# Mutating a nanobody against a Tolumonas cupredoxin domain

The target was a cupredoxin domain-containing protein from an uncultured Tolumonas sp.

Target sequence: MKSALFALSLVIATSMFSSGCYSKETMDSPPQKANTSPATMNTTSMMNVSIMGFAFNPENVTVKMGSSITWTNQDRAPHTITSDDGSWDSGKIMQNGKYTHKFDKAGTFTYYCAVHPSMKGTIIVTP

Starting nanobody, numbered sequentially rather than by an antibody scheme: QVQLVESGGGLVQSGDSLRLSCTASGRTYSIRSMGWYRQAPGKRRELVADINRFGNTSYADSVKGRFTISRDNTKDTVYLQMNSLKPEDTAVYYCNALTLDRNYDYWGKGTQVTVSS

Folding the sequences together gives this model.
Amino acid sequence: MKSALFALSLVIATSMFSSGCYSKETMDSPPQKANTSPATMNTTSMMNVSIMGFAFNPENVTVKMGSSITWTNQDRAPHTITSDDGSWDSGKIMQNGKYTHKFDKAGTFTYYCAVHPSMKGTIIVTP
Amino acid sequence: QVQLVESGGGLVQSGDSLRLSCTASGRTYSIRSMGWYRQAPGKRRELVADINRFGNTSYADSVKGRFTISRDNTKDTVYLQMNSLKPEDTAVYYCNALTLDRNYDYWGKGTQVTVSS
Repeated sequence: MKSALFALSLVIATSMFSSGCYSKETMDSPPQKANTSPATMNTTSMMNVSIMGFAFNPENVTVKMGSSITWTNQDRAPHTITSDDGSWDSGKIMQNGKYTHKFDKAGTFTYYCAVHPSMKGTIIVTP
Repeated sequence: QVQLVESGGGLVQSGDSLRLSCTASGRTYSIRSMGWYRQAPGKRRELVADINRFGNTSYADSVKGRFTISRDNTKDTVYLQMNSLKPEDTAVYYCNALTLDRNYDYWGKGTQVTVSS
């Protein structure tokens, strides 16, 4: 039995150049400048997708290979992030729950919610 | 076509443990996840615990630390170990399965768990 609730789409075009860097190494000599020392940062990023209103927000995401995406379920209903090709699946995520997946291969990866199969999303992973 | 049969419900006292089982039959190769929902009188059915074919588990906040879902190595049976039971856990517990048929999920008939104080 399927339940549908109102969808509120929050349009967030989130471009992710994250200082997360990749972290390591690189943190050994901040001179006078920069409050930040960005010259040594890796370019991989962390992207956030909100599950709200029975939709993935944003529905379409582009990230660089090696980036991670974190989904957060803001609905009361449980949801999944289930790849269409069957290779990965978050399991059911409760309200406020999170799932993170790292994308290590370039390509286009589509997914859906297995509890609410009309909920779909696309991840484009660039080299 | 998947059939789900629950067992292990019953009447217990507060603080007791109980173990539920759900065994699937039919086209079990199509199952992506199995888990448990519960419904108490006057309340909505709520997800309690779930485990998918990759071993990812989820739990309602109200049962974390007390309940454990596990799967038989064959993946045809899941168990819900319920420890430190409280009267608030009183409900009918339903097994649920998601399968490759994206338009349908499957439900057992339910098993009653009653926790007296």

All structures and binding effects described here were computed, and none was measured.

## Design 1: F54Y, Y59R, D105G

In the binder, F54 lay against target S87, W88 and D89, Y59 grazed target M94, and D105 made no lasting contact. With the three mutations, computed binding went down sharply. The variant could not be placed reliably on the target, and no single mutation could be blamed. The starting nanobody remained the running best.

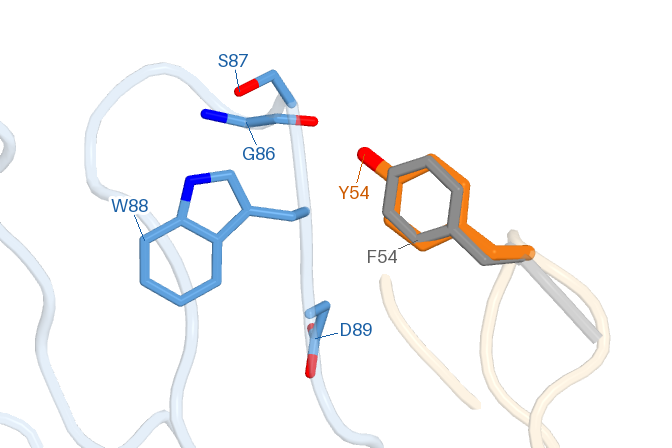
F54Y, overlaid on the earlier pose, near target G86, S87, W88 and D89, with the old side chain gray, the new one orange and target residues blue. Throughout, dashed lines are the polar contacts of just the one model drawn; the text follows the consensus of the predictions, so the two can differ.

## Design 2: N52S

Binder N52, in CDR2, hydrogen-bonded to the backbone of target D89 and rested on G91. Serine was predicted to strengthen binding, and this became the running best.

S52 kept the backbone bond and packed against target S90. Binder N56 gained contact with target Y99 and a bond to the S90 backbone, while binder D50 traded its salt bridge to target K92 for a backbone bond. Binder R53 lost its bond to target G86, and binder R44 no longer sat near the like charge of target R76. The shorter side chain probably let CDR2 settle more comfortably along the target backbone.

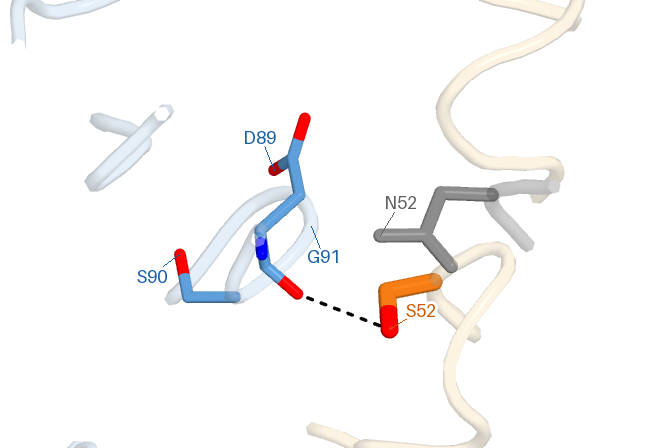
N52S beside target D89, S90 and G91.

## Design 3: S33D, Y59M, L98G

Binder S33 brushed target G91 and K92, Y59 brushed M94, and L98 packed against K92 and A114. The variant ranked about level with the running best and was not kept.

D33 packed on target G91 and formed a salt bridge with K92. G98, lacking a side chain, only skimmed K92, and M59 stayed marginal. The pose shifted, and binder Y37 and S58 lost their contacts with target K92 and I93, respectively. The new charge pair may have offset these losses.

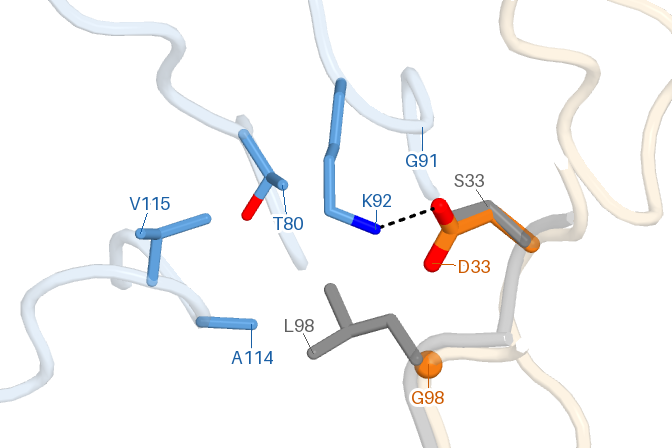
L98G and S33D with target T80, G91, K92, A114 and V115.

## Design 4: F54H, N56D, Y59R

Binder F54 covered target S87 to D89, N56 bonded to the S90 backbone and leaned on S90 and Y99, and Y59 lightly touched M94. This combination came out far behind in the prediction and was dropped. No dependable pose emerged. An aspartate near target D89 might have been repelled, but the three effects could not be separated.

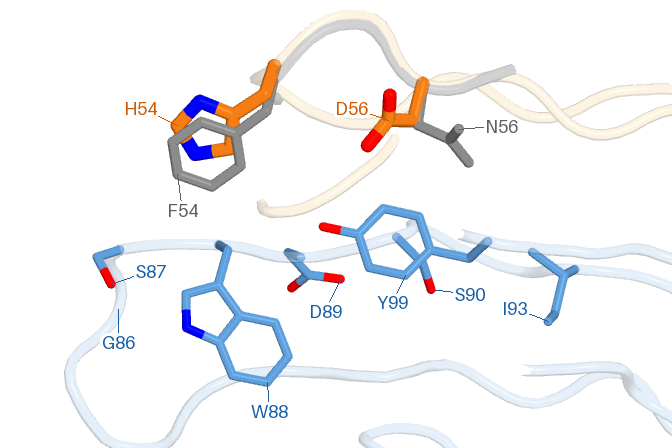
N56D and F54H, overlaid on the earlier pose, near target S87 to S90, I93 and Y99.

## Design 5: R32V, F54L, N56R

Binder R32 formed a salt bridge with target D89 and a hydrogen bond with Y112. F54 sat on target S87 to D89, and N56 on S90 and Y99. The mutations were expected to hurt binding badly and were discarded.

V32 and L54 made only glancing contacts, and R56 retained just the packing on target Y99. Binder S52 and S58 lost contacts too. Removing a charge pair, a flat ring and a backbone bond together probably loosened the whole patch.

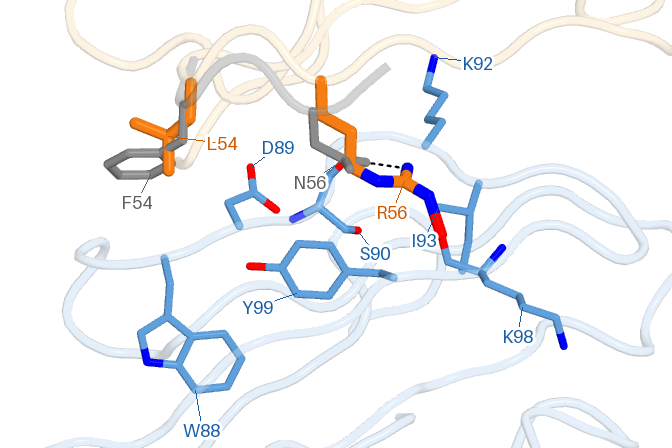
N56R and F54L near target W88, D89, S90, K92 and Y99.

## Design 6: N103E

Binder N103, in CDR3, lay just within reach of target Y112, A114 and P117. Computed binding held about steady with glutamate, so the running best stayed. E103 packed against target P117 but found no charged partner, and binder S58 lost its packing on target I93. The exchange apparently brought no net gain.

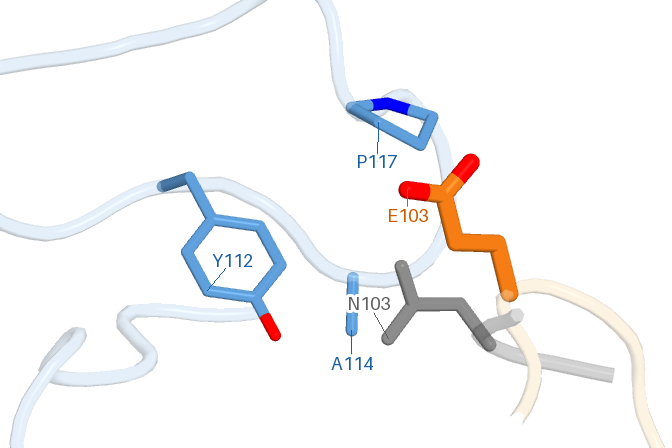
N103E near target Y112, A114 and P117.

## Design 7: S52L, Y59H

Binder S52 bonded to the target D89 backbone and touched S90, while Y59 grazed M94. The pair ranked far lower and was set aside. The prediction gave no trustworthy pose. Leucine is bulky and has no side-chain hydrogen bond to offer, which may have made it a poor fit, though Y59H could also have contributed.

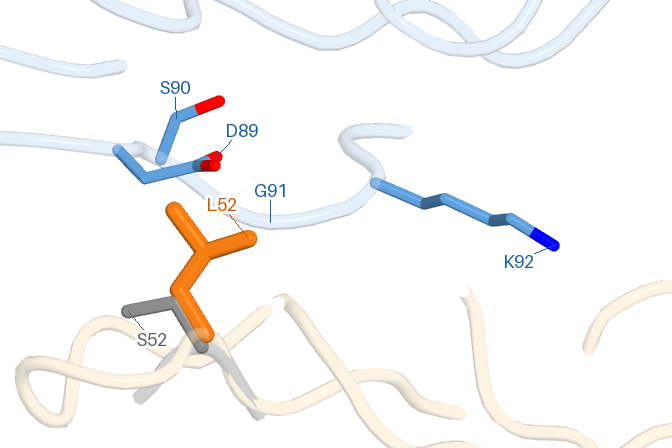
S52L, overlaid on the earlier pose, beside target D89 to K92.

## Design 8: L100R, D105E

Binder L100 had no stable contact, whereas D105 by now formed a salt bridge with target K92. Predicted binding was essentially unchanged, and neither mutation was kept. R100 also stayed clear of the target, and E105 preserved the bridge, suggesting that either acid could reach the lysine.

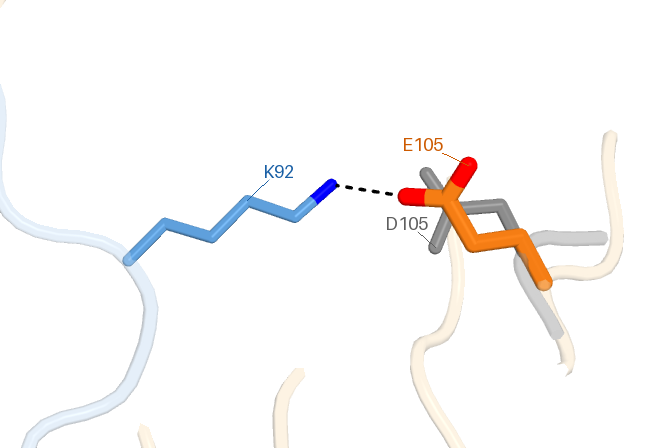
D105E beside target K92.

## Design 9: Y29S, L100R, R102Y

In the running best, binder Y29, L100 and R102 all lacked steady contact with the target. Computed binding went up, and these three mutations joined N52S in a new running best.

None of the new side chains engaged the target steadily either, so the contacts did not explain the gain. An effect on loop shape was possible, but no mutation could be credited individually.

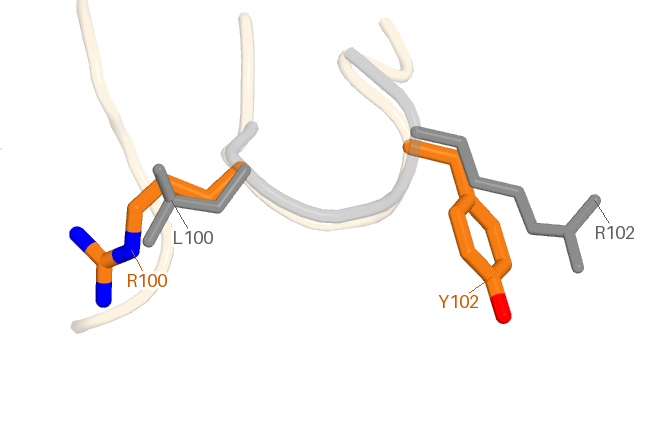
R102Y and L100R, with no target residue close enough to be drawn.

## Design 10: D105E

Binder D105 was paired with target K92. Lengthening it to glutamate made no appreciable difference to the prediction, and the running best stood. The salt bridge persisted, again suggesting that charge mattered more here than length.

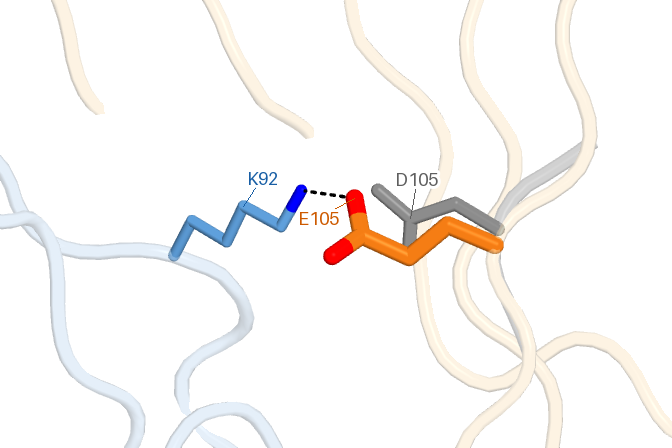
D105E with target K92.

## Design 11: F54N

The ring of binder F54 rested on target S87, W88 and D89. Asparagine was predicted to weaken binding greatly and was not adopted. N54 hardly reached those three residues. This single mutation showed the value of the position, probably because a small polar amide could not cover the surface that the broad nonpolar ring had buried.

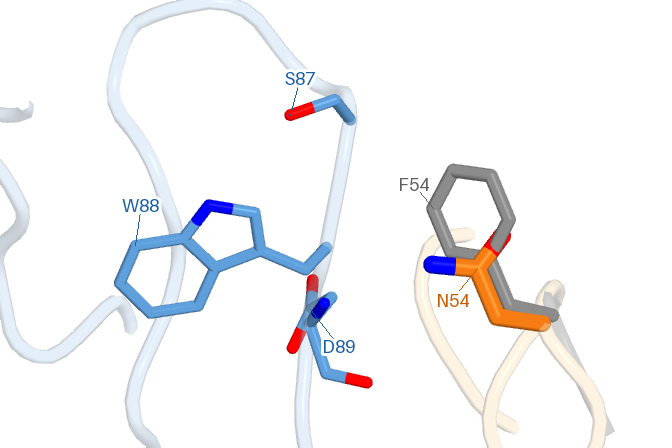
F54N near target S87, W88 and D89, with the old binder overlaid on the new pose.

## Design 12: R32I, D50K, Y59L

Binder R32 engaged target D89 and Y112, D50 packed on K92 and bonded to its backbone, and Y59 skimmed M94. The variant fell far behind in the prediction and was abandoned.

It had no reliable pose. R32I removed the partner of a target acid and D50K put a positive charge beside target K92. Both were plausible causes, but neither was isolated.

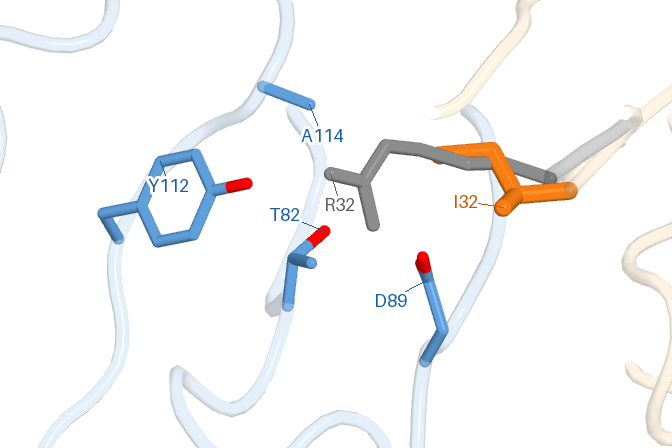
R32I, overlaid on the earlier pose, near target T82, D89, Y112 and A114.

## Design 13: N56S, L98M

Binder N56 bonded to the target S90 backbone and packed against S90 and Y99, while L98 lay on K92. Computed binding went down, leaving the running best in place.

S56 kept the packing but lost the hydrogen bond. M98 spread across target K92, A114 and V115. The missing bond may have outweighed the wider contact, although methionine could have carried its own cost.

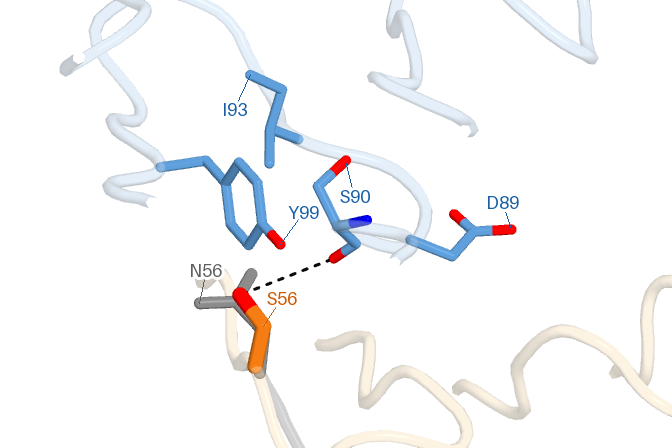
N56S near target D89, S90, I93 and Y99.

## Design 14: S52N

This mutation restored the original residue where binder S52 bonded to the target D89 backbone and packed on S90. It ranked much lower, and serine was retained.

N52 still bonded to target D89 but leaned on G91. Binder N56 switched its backbone bond from target S90 to D89, and binder S58 lost its packing on target I93. This partly reversed design 2, supporting the idea that a small residue here let its neighbors line up.

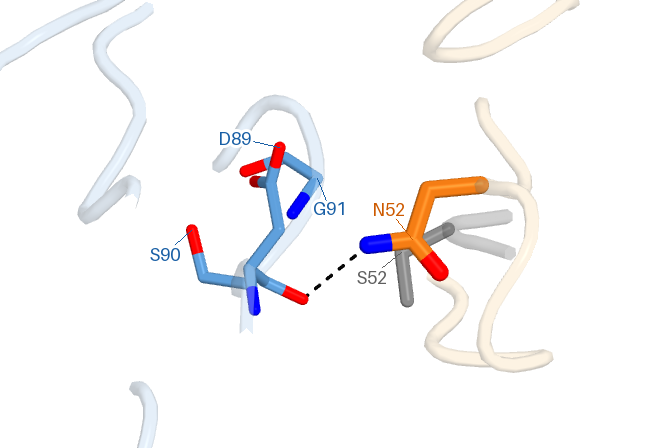
S52N beside target D89, S90 and G91.

## Design 15: F54H

Binder F54 spanned target S87, W88 and D89. Histidine was expected to hurt binding and was not carried forward. H54 kept contact with target W88 and D89 but no longer packed on S87. The predicted loss was milder than with asparagine, consistent with a smaller, more polar ring doing part of phenylalanine's job.

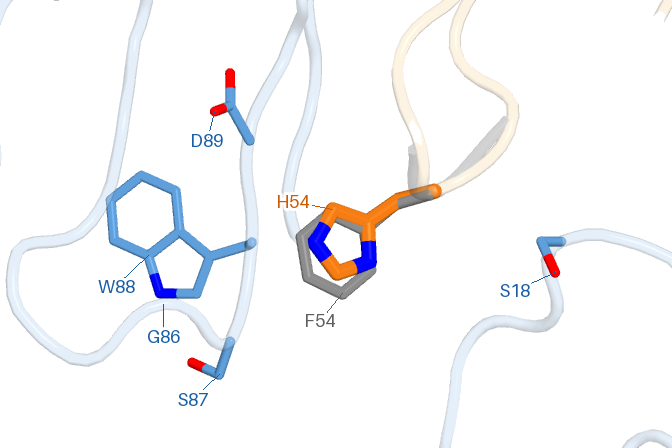
F54H near target G86 to D89, with the old binder overlaid on the new pose.

## Design 16: Y104K, D105E

Binder Y104 had no persistent contact, and D105 formed the salt bridge with target K92. The pair came out ahead in the prediction and became the running best.

E105 kept the bridge, while K104 made no steady contact. Since D105E alone had changed little, the gain pointed to Y104K, by itself or together with E105. The contacts did not reveal why.

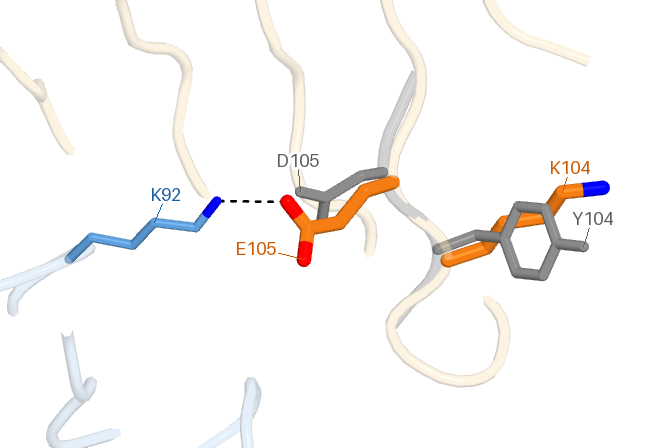
D105E and Y104K with target K92.

## The final design and what the target favored

Design 16 was the overall best, carrying Y29S, N52S, L100R, R102Y, Y104K and D105E. It ranked far higher than the starting nanobody, and its interface was predicted with confidence.

Final sequence: QVQLVESGGGLVQSGDSLRLSCTASGRTSSIRSMGWYRQAPGKRRELVADISRFGNTSYADSVKGRFTISRDNTKDTVYLQMNSLKPEDTAVYYCNALTRDYNKEYWGKGTQVTVSS

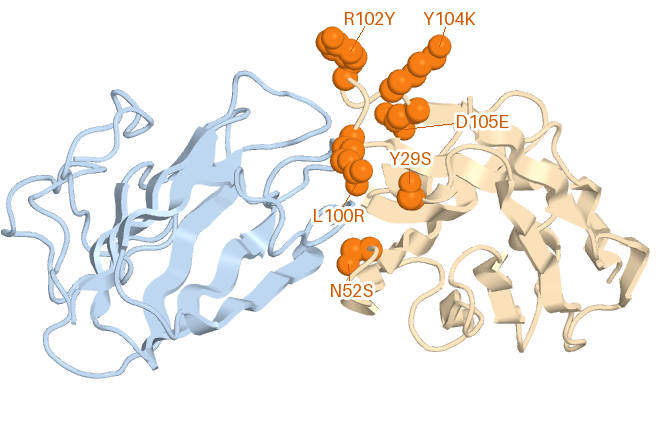
The final complex, with the target pale blue, the binder pale orange and side chains that differ from the start as orange spheres.

The predictions favored a binder that followed the target from S87 to M94 and surrounded K92. That lysine took hydrogen bonds from binder Y37 and N96, a backbone bond from D50, packing from L47, D50 and L98, and a salt bridge from position 105, where either acid served. Binder R32 supplied the opposite charge for target D89 and bonded to Y112, while binder N103 bonded to the target A114 backbone.

In CDR2, the clearest preferences were for a small serine at 52 and a broad nonpolar phenylalanine at 54. Binder N56 and S58 added bonds to the backbone of target S90 and M94, respectively.

The predictions argued against larger residues at binder position 52 and smaller polar ones at 54. Replacing binder R32 or N56, or reversing the charge of D50, also looked risky, although these changes appeared only in combinations. Binder Y59 was changed in every design that lost its pose, yet Y59M appeared in one that held level, so its role stayed unresolved.